# Designing a nanobody against a Streptomyces acyl carrier protein

A tryptophan, with its broad two-ring side chain, is the most distinctive residue of this site on an acyl carrier protein from Streptomyces. Its neighbours are a mixture of hydrophobic and acidic residues.

Target sequence: MDATNRDVVSKAIGQYISENFLDGSDVSELAPDTPLVEWGVLSSMNTSLLLAYIQSDLGVAVPPTHLTARNFADLDAITDLVHTLATEAA

Starting nanobody: QVQLQESGGGLVQAGGSLRLSCAASGGTSRIRRMAWFRQAPGKAREFAAGIIVKSGYTDYEDSVKGRFTISRDNAKNTMYLQMNSLKPEDTAVYYCAAGVRLRGRYMSDLSYYDYWGKGTQVTVSS

Computed backbone of the complex, before any changes:
Amino acid sequence: MDATNRDVVSKAIGQYISENFLDGSDVSELAPDTPLVEWGVLSSMNTSLLLAYIQSDLGVAVPPTHLTARNFADLDAITDLVHTLATEAA
Amino acid sequence: QVQLQESGGGLVQAGGSLRLSCAASGGTSRIRRMAWFRQAPGKAREFAAGIIVKSGYTDYEDSVKGRFTISRDNAKNTMYLQMNSLKPEDTAVYYCAAGVRLRGRYMSDLSYYDYWGKGTQVTVSS
């Protein structure tokens, strides 16, 4: 999976969140600015599951210093973080 | 189809309390968010309180905060609105609403609710 393509990253993460945390089947059910942390979609457990997915399927390891509420506030924030890390590692 | 039925409305004196119920049926596993909206005579329909089904996160319009409490019994697919310290200004038709998608930035945006009940009248006399 090409983690240096921002649209690929956004679709992959959005689909994962919808399917695994929202009982949904379509990334269109989740807008890029929906408050994931504020609305409780991303708990500590769900964030840990998401990080494992990002590492296994996108090949991106998120350093602990980047595990902030701001970086994980919504799909746009998570996408920007992951895409930035992927392009820095390339 | 999700179907929503409100109950619990009525006439109450100022300072009193009422508890509204919204029973959901038909495809309820698809519901991601629920809310109460209200419409006073001659006014637009306004957000009162909302809840995210999976997380239990709640939000309230400023004018009802501290007086109204939204909750949901997941086993019964029923949402409640406990209304305390009622004022004549709370007089309105109260609508139950449900959304099957978790979209948008604000719980108060009417466009993100796909299903609506017929409403229940709450009248608060002085």
């Amino acid at each position: 999976m090409d983690a240096t393509n921002r649209d690929v990253v956004s679709k992959a993460i959005g689909q994962y969140i919808s399917e695994n945390f929202l009982d949904g089947s379509d990334v269109s059910e989740l807008a890029p600015d929906t408050p994931l942390v504020e609305w409780g979609v991303l708990s500590s457990m769900n964030t840990s599951l998401l990080l494992a997915y990002i590492q296994s399927d996108l090949g991106v390891a998120v350093p602990p210093t980047h595990l902030t509420a701001r970086n994980f506030a919504d799909l746009d924030a998570i996408t920007d973080l992951v895409h930035t890390l992927a392009t820095e590692a390339a | 189809q999700v179907q929503l039925q409100e109950s619990g409305g009525g006439l109450v004196q100022a300072g009193g309390s009422l508890r509204l119920s919204c029973a959901a049926s038909g495809g309820t596993s698809r519901i991601r968010r629920m809310a109460w909206f209200r419409q006073a005579p001659g006014k637009a329909r306004e957000f009162a309180a909302g809840i995210i089904v999976k997380s239990g996160y709640t939000d309230y319009e400023d004018s009802v905060k501290g007086r109204f409490t939204i909750s949901r019994d997941n086993a019964k697919n029923t949402m409640y609105l406990q209304m305390n310290s009622l004022k004549p200004e709370d007089t309105a038709v109260y609508y139950c609403a449900a959304g099957v998608r978790l979209r948008g930035r604000y719980m108060s945006d009417l466009s993100y609710y796909d299903y609506w009940g017929k409403g229940t009248q709450v009248t608060v006399s002085s």

All structures and binding effects here are inferred by computation; none is measured. Numbering runs sequentially along each chain, without an antibody numbering scheme. Each step edits the parent sequence, meaning the best design so far, and its edits are kept only if they improve on it.

## Step 1

Problem: Tell me plainly whether Tyr57 to Arg in the binder's CDR2 helps or harms predicted binding.

Solution: It harms it greatly. The tyrosine hydrogen-bonds to the target's Glu38 and packs against both Glu38 and Trp39. Arginine might pair with the glutamate, but the variant has no reliable docking position, suggesting that charge cannot replace the aromatic ring.

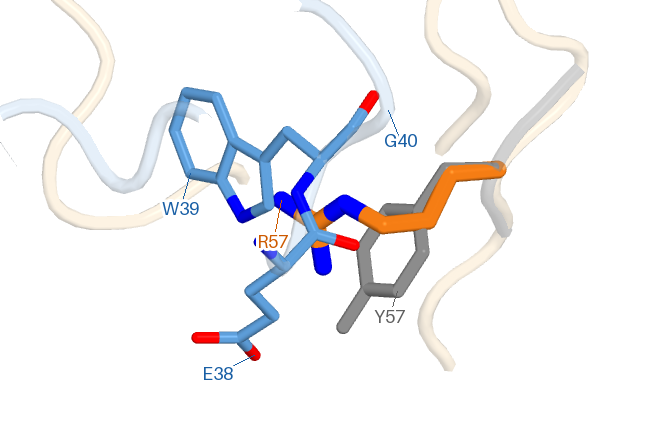
Tyr57 to Arg is overlaid on the parent's pose near Glu38 and Trp39, with the old side chain gray, the new one orange and target residues blue. Only one of the repeated predictions is pictured each time, with dashes for its possible hydrogen bonds; the discussion ignores those that don't recur across predictions.

## Step 2

Problem: Are Arg32 to Val in CDR1 and Ile52 to Phe in CDR2 harmful or helpful together?

Solution: Very harmful, the prediction says. The binder's Arg32 only grazes the target's Leu22 and Asp23, while its Ile52 rests against Trp39. One edit removes a charge and the other adds bulk, but the variant's placement is too uncertain to show which matters.

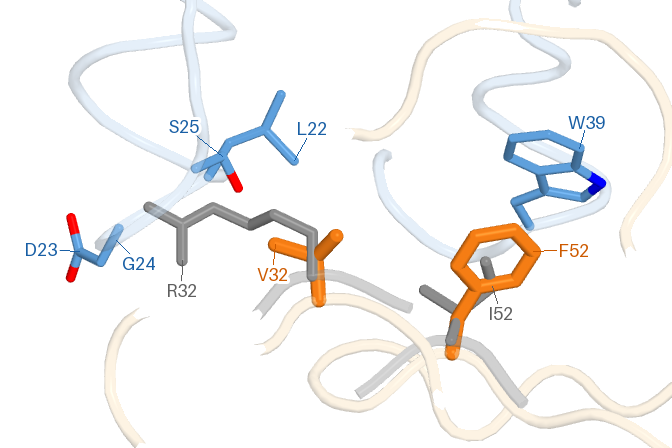
Arg32 to Val and Ile52 to Phe appear with the target's Leu22, Asp23 and Trp39.

## Step 3

Problem: In which direction do Arg33 to Ser in CDR1 and Tyr106 to Asp in CDR3 push predicted binding?

Solution: Steeply downward. The binder's Arg33 lies against the target's Trp39, which Tyr106 just brushes. No dependable pose emerges. Shortening both side chains may uncover the tryptophan, and aspartate brings negative charge toward an acidic surface.

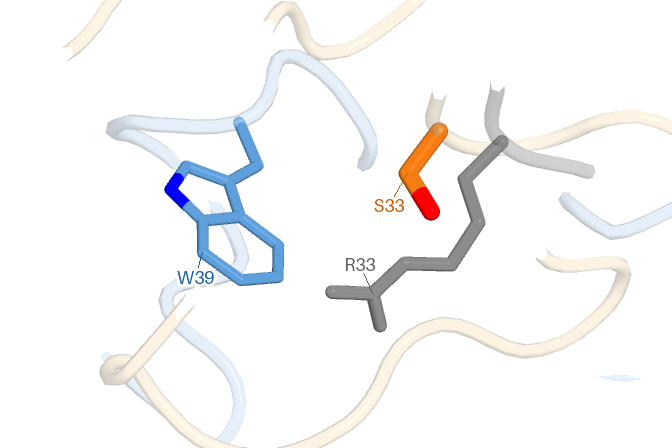
Arg33 to Ser is shown beside the target's Trp39.

## Step 4

Problem: What is your verdict on the binder edits Ile52 to Val and Leu102 to Arg: a help, a hindrance or neither?

Solution: A major predicted hindrance. Leu102, in CDR3, packs against the target's Leu22 and Trp39, while its backbone hydrogen-bonds to Glu29 and Thr34. Arginine puts a charge in this oily spot, and valine offers Trp39 less surface than Ile52 does. Either could explain why the complex cannot be modelled reliably.

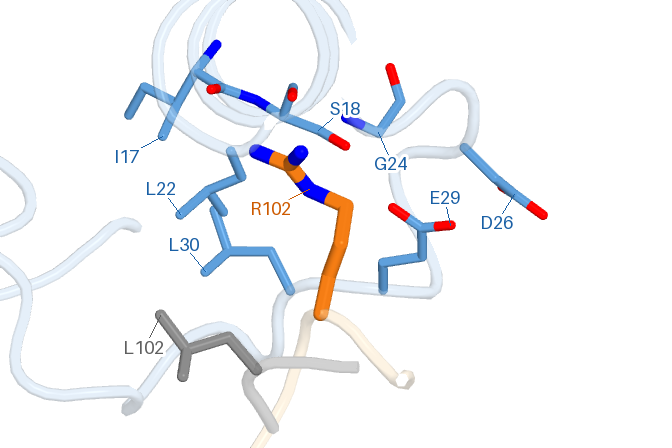
Leu102 to Arg is laid onto the parent's pose near the target's Leu22, Glu29 and Leu30.

## Step 5

Problem: True or false: the binder edits Tyr57 to Met and Arg105 to Val change predicted binding very little.

Solution: False; it deteriorates sharply. Arg105, in CDR3, packs on the target's Asp33, hydrogen-bonds to its backbone and forms a salt bridge with Asp74. Valine cannot supply those polar links, nor methionine the tyrosine's bond to Glu38. The variant's own contacts are uncertain.

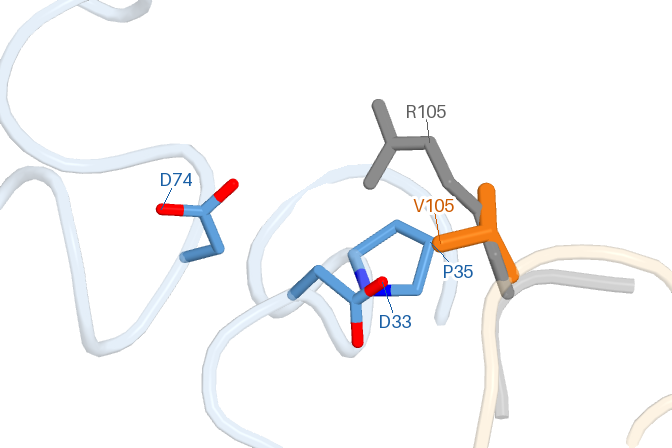
Arg105 to Val appears with the target's Asp33, Pro35 and Asp74.

## Step 6

Problem: Plainly put, do Ile52 to Leu and Tyr57 to Asn in CDR2 help or harm predicted binding?

Solution: They harm it badly. Both original residues lean on the target's Trp39. Leucine keeps isoleucine's size but branches differently, and asparagine can hydrogen-bond but lacks tyrosine's reach and ring. Poorer packing is plausible, though no trustworthy pose confirms it.

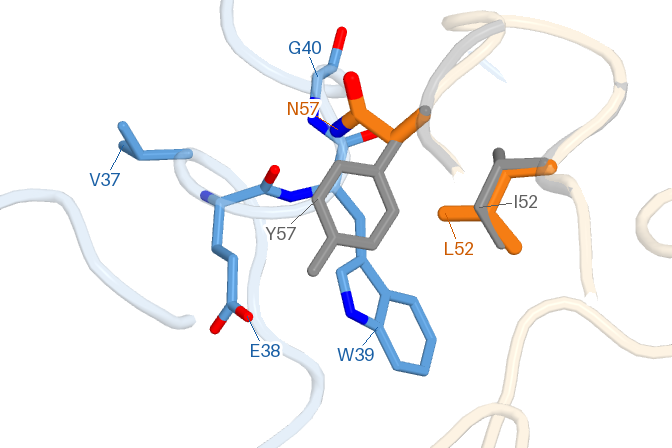
Tyr57 to Asn and Ile52 to Leu are superimposed on the parent's pose beside the target's Glu38 and Trp39.

## Step 7

Problem: Are Ile52 to Leu and Lys54 to Arg in CDR2 harmful or helpful?

Solution: Strongly harmful, by prediction. The binder's Lys54 forms a salt bridge with the target's Asp23, which arginine could in principle preserve. Yet these conservative edits leave no convincing complex. Leucine at 52 is shared with step 6, making it a suspect, although it is not tested alone.

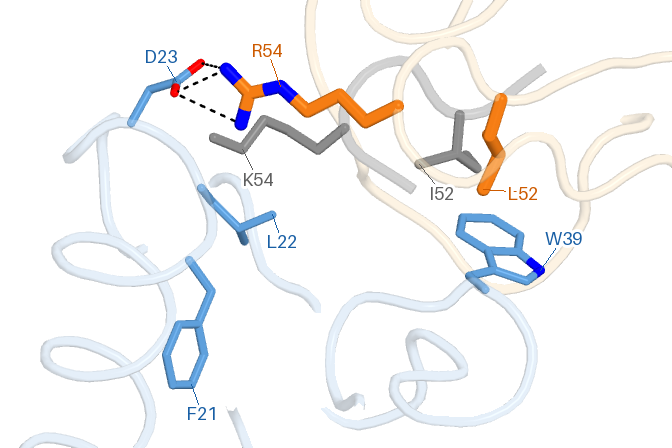
Lys54 to Arg and Ile52 to Leu are shown with the target's Leu22, Asp23 and Trp39.

## Step 8

Problem: Which way do the binder edits Arg32 to Gln and Arg105 to Trp push predicted binding?

Solution: Downward. Both remove positive charge facing an acidic target, and tryptophan cannot reproduce Arg105's salt bridge with the target's Asp74. Weaker electrostatic attraction is a reasonable guess, since the docking is too doubtful to inspect.

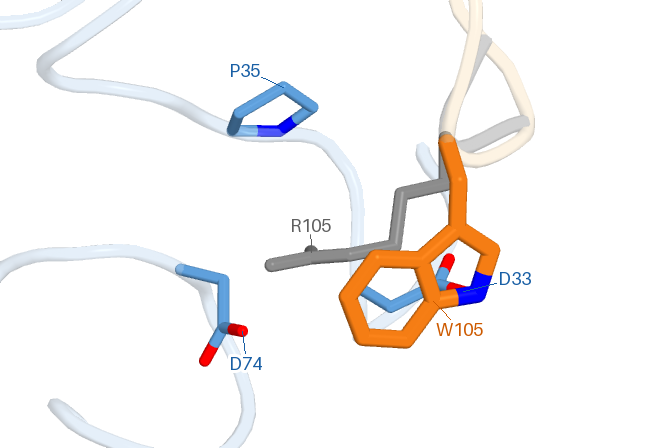
Arg105 to Trp appears near the target's Asp33, Pro35 and Asp74.

## Step 9

Problem: Could you give me your verdict on the binder edit Leu102 to Lys: a help, a hindrance or neither?

Solution: A severe predicted hindrance. The leucine's packing against the target's Leu22 and Trp39 gives way to an unresolved interface. This single edit echoes the arginine of step 4, suggesting that burying a positive charge here is costly despite the acids nearby.

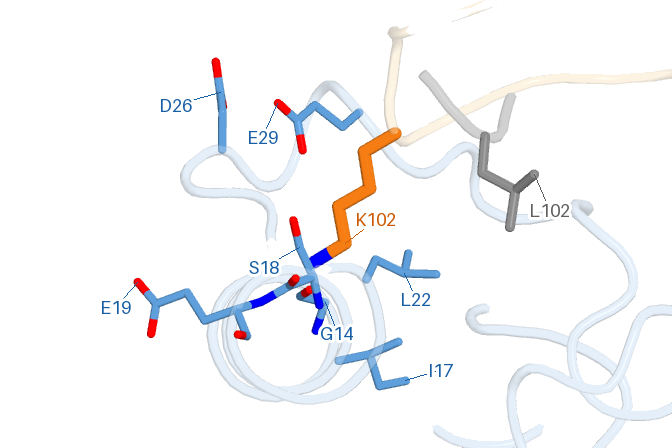
Leu102 to Lys is overlaid on the parent's pose near the target's Ile17, Leu22 and Glu29.

## Step 10

Problem: True or false: Arg33 to Pro in CDR1 and Ser55 to Glu in CDR2 barely alter predicted binding.

Solution: False; it falls a long way. The binder's Ser55 hydrogen-bonds to the backbone of the target's Trp39 and sits against Gly40. Glutamate may be too long and too negative for that position, while proline constrains the backbone and removes Arg33's contact with Trp39. No credible pose separates these explanations.

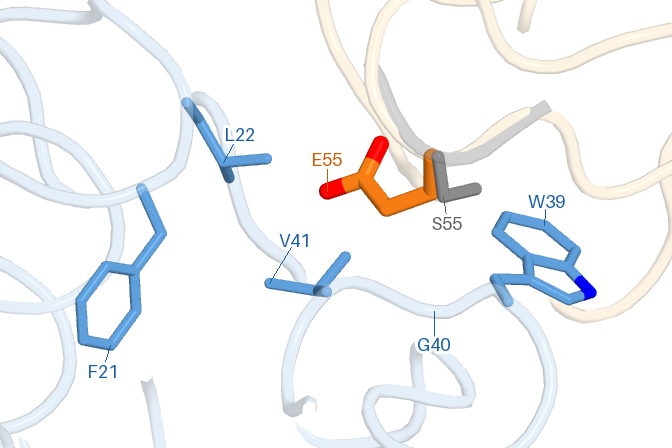
Ser55 to Glu is laid onto the parent's pose beside the target's Trp39, Gly40 and Val41.

## Step 11

Problem: Tell me plainly whether Lys54 to Trp in CDR2 and Met107 to Ser in CDR3 help or harm predicted binding.

Solution: They harm it. A bulky ring replaces the lysine paired with the target's Asp23, and a small polar group replaces the methionine lying against Trp39. The variant cannot be placed with confidence, so crowding and lost contacts both remain possible causes.

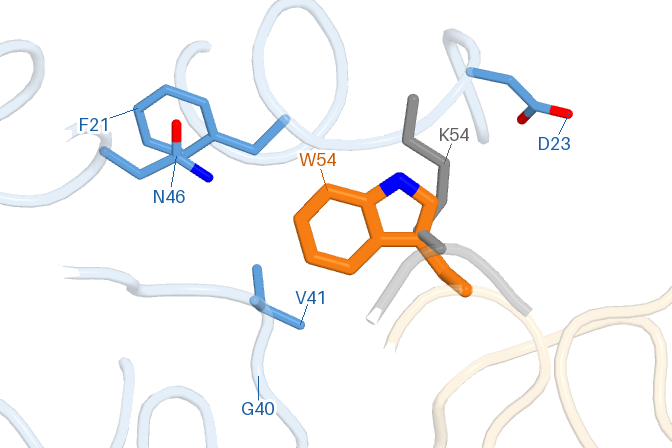
Lys54 to Trp is shown with the target's Phe21, Asp23 and Val41.

## Step 12

Problem: Is the binder edit Ile52 to Phe harmful or helpful on its own?

Solution: Very harmful, according to the prediction. Phenylalanine might seem a natural partner for the target's Trp39, yet it yields no reliable pose. This edit could account for step 2 by itself. Together with the valine and leucine variants, it suggests that position 52 needs a particular shape as well as hydrophobicity.

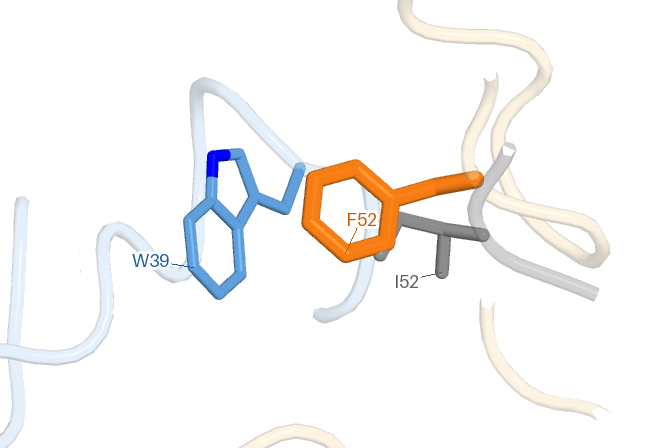
Ile52 to Phe appears next to the target's Trp39.

## Step 13

Problem: In which direction do the binder edits Tyr57 to Leu and Met107 to Val move predicted binding?

Solution: Far downward. Both replacements are hydrophobic, but they have less reach toward the target's Trp39, and leucine cannot hydrogen-bond to Glu38. The binding arrangement again becomes uncertain, with neither edit individually to blame.

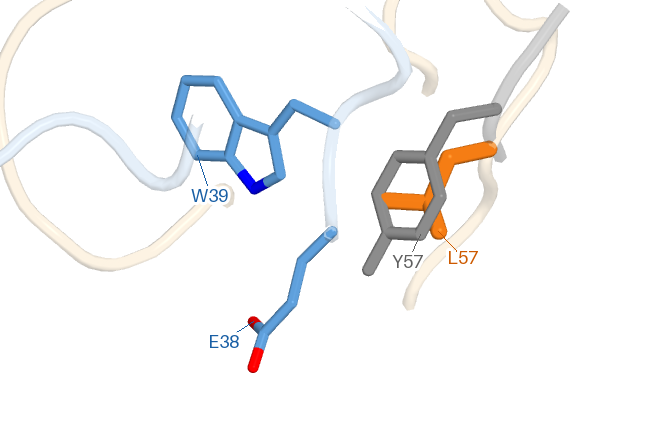
Tyr57 to Leu is shown beside the target's Glu38 and Trp39.

## Step 14

Problem: What is your verdict on the binder edits Ser55 to Thr and Leu102 to Met: a help, a hindrance or neither?

Solution: A predicted help, and both enter the parent sequence. Threonine keeps serine's hydrogen bond to the target's Trp39 backbone and its contact with Gly40, and adds packing on Trp39, plausibly through its extra methyl group. Methionine, uncharged like leucine, preserves the packing on Leu22 and Trp39 and the backbone bonds to Glu29 and Thr34.

Elsewhere, the binder's Arg103 gains a backbone bond to the target's Glu29, and Arg105 settles against Pro35. The credit belongs to the pair of edits.

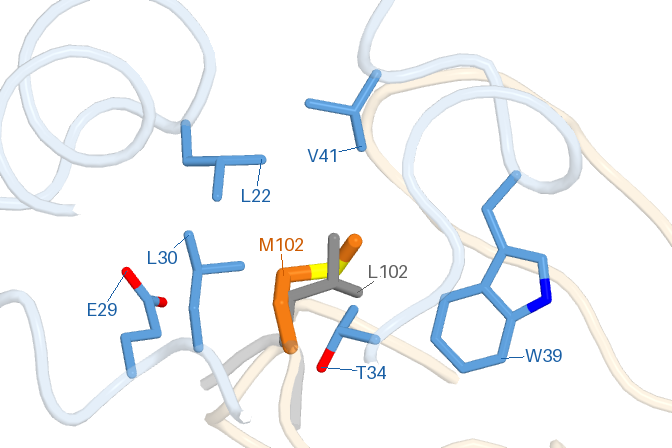
Leu102 to Met appears among the target's Leu22, Leu30, Thr34 and Trp39.

## Step 15

Problem: True or false: compared with the updated parent sequence, Arg105 to Ile in CDR3 changes predicted binding very little.

Solution: False; it deteriorates. In this parent, Arg105 packs on the target's Asp33 and Pro35, and its salt bridge is now with Glu38. Isoleucine keeps only the Asp33 contact. The binder also loses the links from Arg32 and Arg103 to the target's Glu29, and from Gly104 to Thr34. The long, charged side chain may help seat the whole loop.

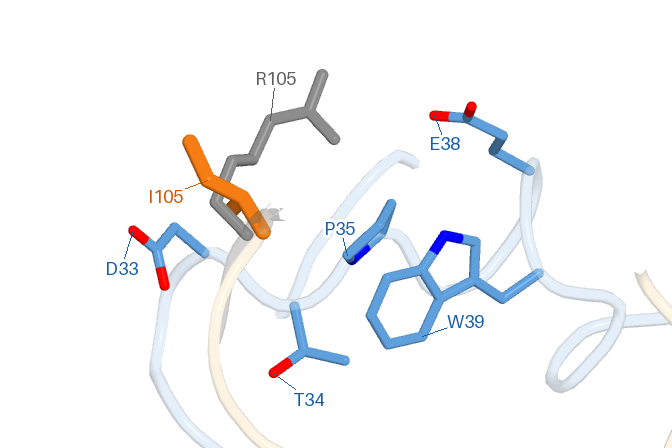
Arg105 to Ile is shown with the target's Asp33, Pro35 and Glu38.

## Step 16

Problem: Plainly, does Arg103 to Gly in CDR3 help or harm predicted binding?

Solution: It helps greatly, and the glycine is kept. Arginine packs on the target's Glu29 and bonds to it backbone to backbone. Glycine instead makes a backbone hydrogen bond to Thr34, as the binder's Gly104 loses its own.

The binder's Thr55 now reaches the target's Val41 and Arg105 gains a backbone bond to Asp33, while Arg33 leaves Trp39. These exchanges do not obviously explain so large a gain; glycine's flexibility may let the loop fit with less strain.

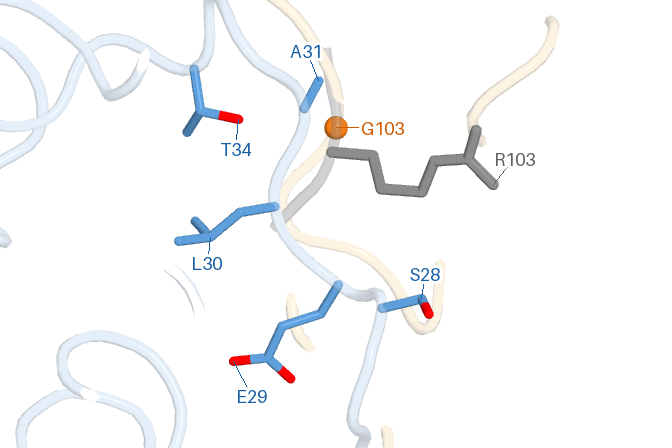
Arg103 to Gly appears near the target's Glu29, Leu30 and Thr34.

## Step 17

Problem: Are Lys54 to Ile in CDR2 and Gly104 to Asp in CDR3 harmful or helpful?

Solution: Helpful, the prediction says, and both are kept. By now the binder's Lys54 only skims the target's Phe21 and Leu22, whereas isoleucine packs on Leu22. Asp104, like the glycine it replaces, merely brushes Ala31, Asp33, Thr34, Pro35 and Trp39.

The binder's Met102 regains a contact with Trp39 that had lapsed, and Arg105 loses its backbone bond to Asp33. Better hydrophobic packing may explain the gain, but neither edit is tested alone.

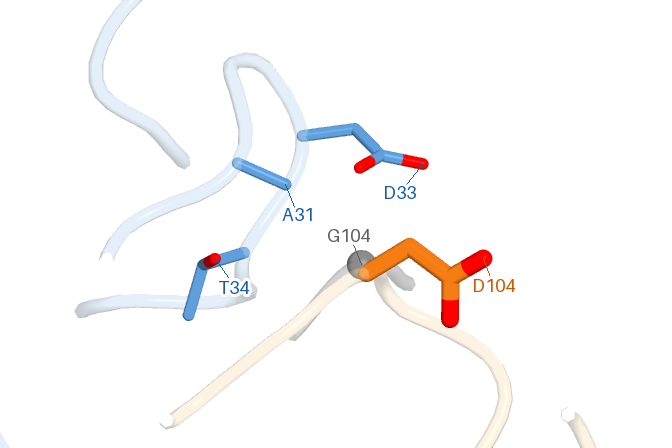
Gly104 to Asp is shown with the target's Ala31, Asp33 and Thr34.

## What this target wants

The best design comes from step 17 and carries Ile54, Thr55, Met102, Gly103 and Asp104. It is predicted to bind far better than the starting nanobody, with a confidently modelled interface.

Final nanobody: QVQLQESGGGLVQAGGSLRLSCAASGGTSRIRRMAWFRQAPGKAREFAAGIIVITGYTDYEDSVKGRFTISRDNAKNTMYLQMNSLKPEDTAVYYCAAGVRMGDRYMSDLSYYDYWGKGTQVTVSS

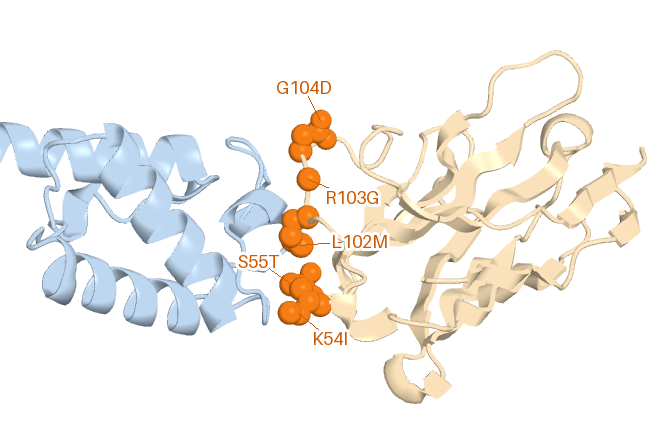
The final complex shows the target in pale blue and the binder in pale orange, with side chains that differ from the start as orange spheres.

The predictions favor surrounding the target's Trp39 with well-fitted, uncharged side chains. On the binder, that means isoleucine at 52, a small hydroxyl-bearing residue at 55, tyrosine at 57 to also bond with Glu38, and methionine at 107. Position 102 suits a flexible hydrophobic residue, with methionine spanning the target's Leu22, Leu30, Thr34 and Trp39. Isoleucine at 54 adds further cover for Leu22.

Around this core, the models favor glycine at binder position 103, whose backbone bonds to the target's Glu29 and Thr34 in the final design. Binder arginines line the edge: Arg32 forms a salt bridge with Glu29 and bonds to the Leu22 backbone, Arg101 packs on Glu29, and Arg105 lies against Asp33 and Pro35.

The clearest things to avoid, as single edits predicted to weaken binding, are phenylalanine at 52, arginine at 57, lysine at 102 and isoleucine at 105. Although the target is acidic, the predictions favor keeping positive charge at the rim and out of the hydrophobic core.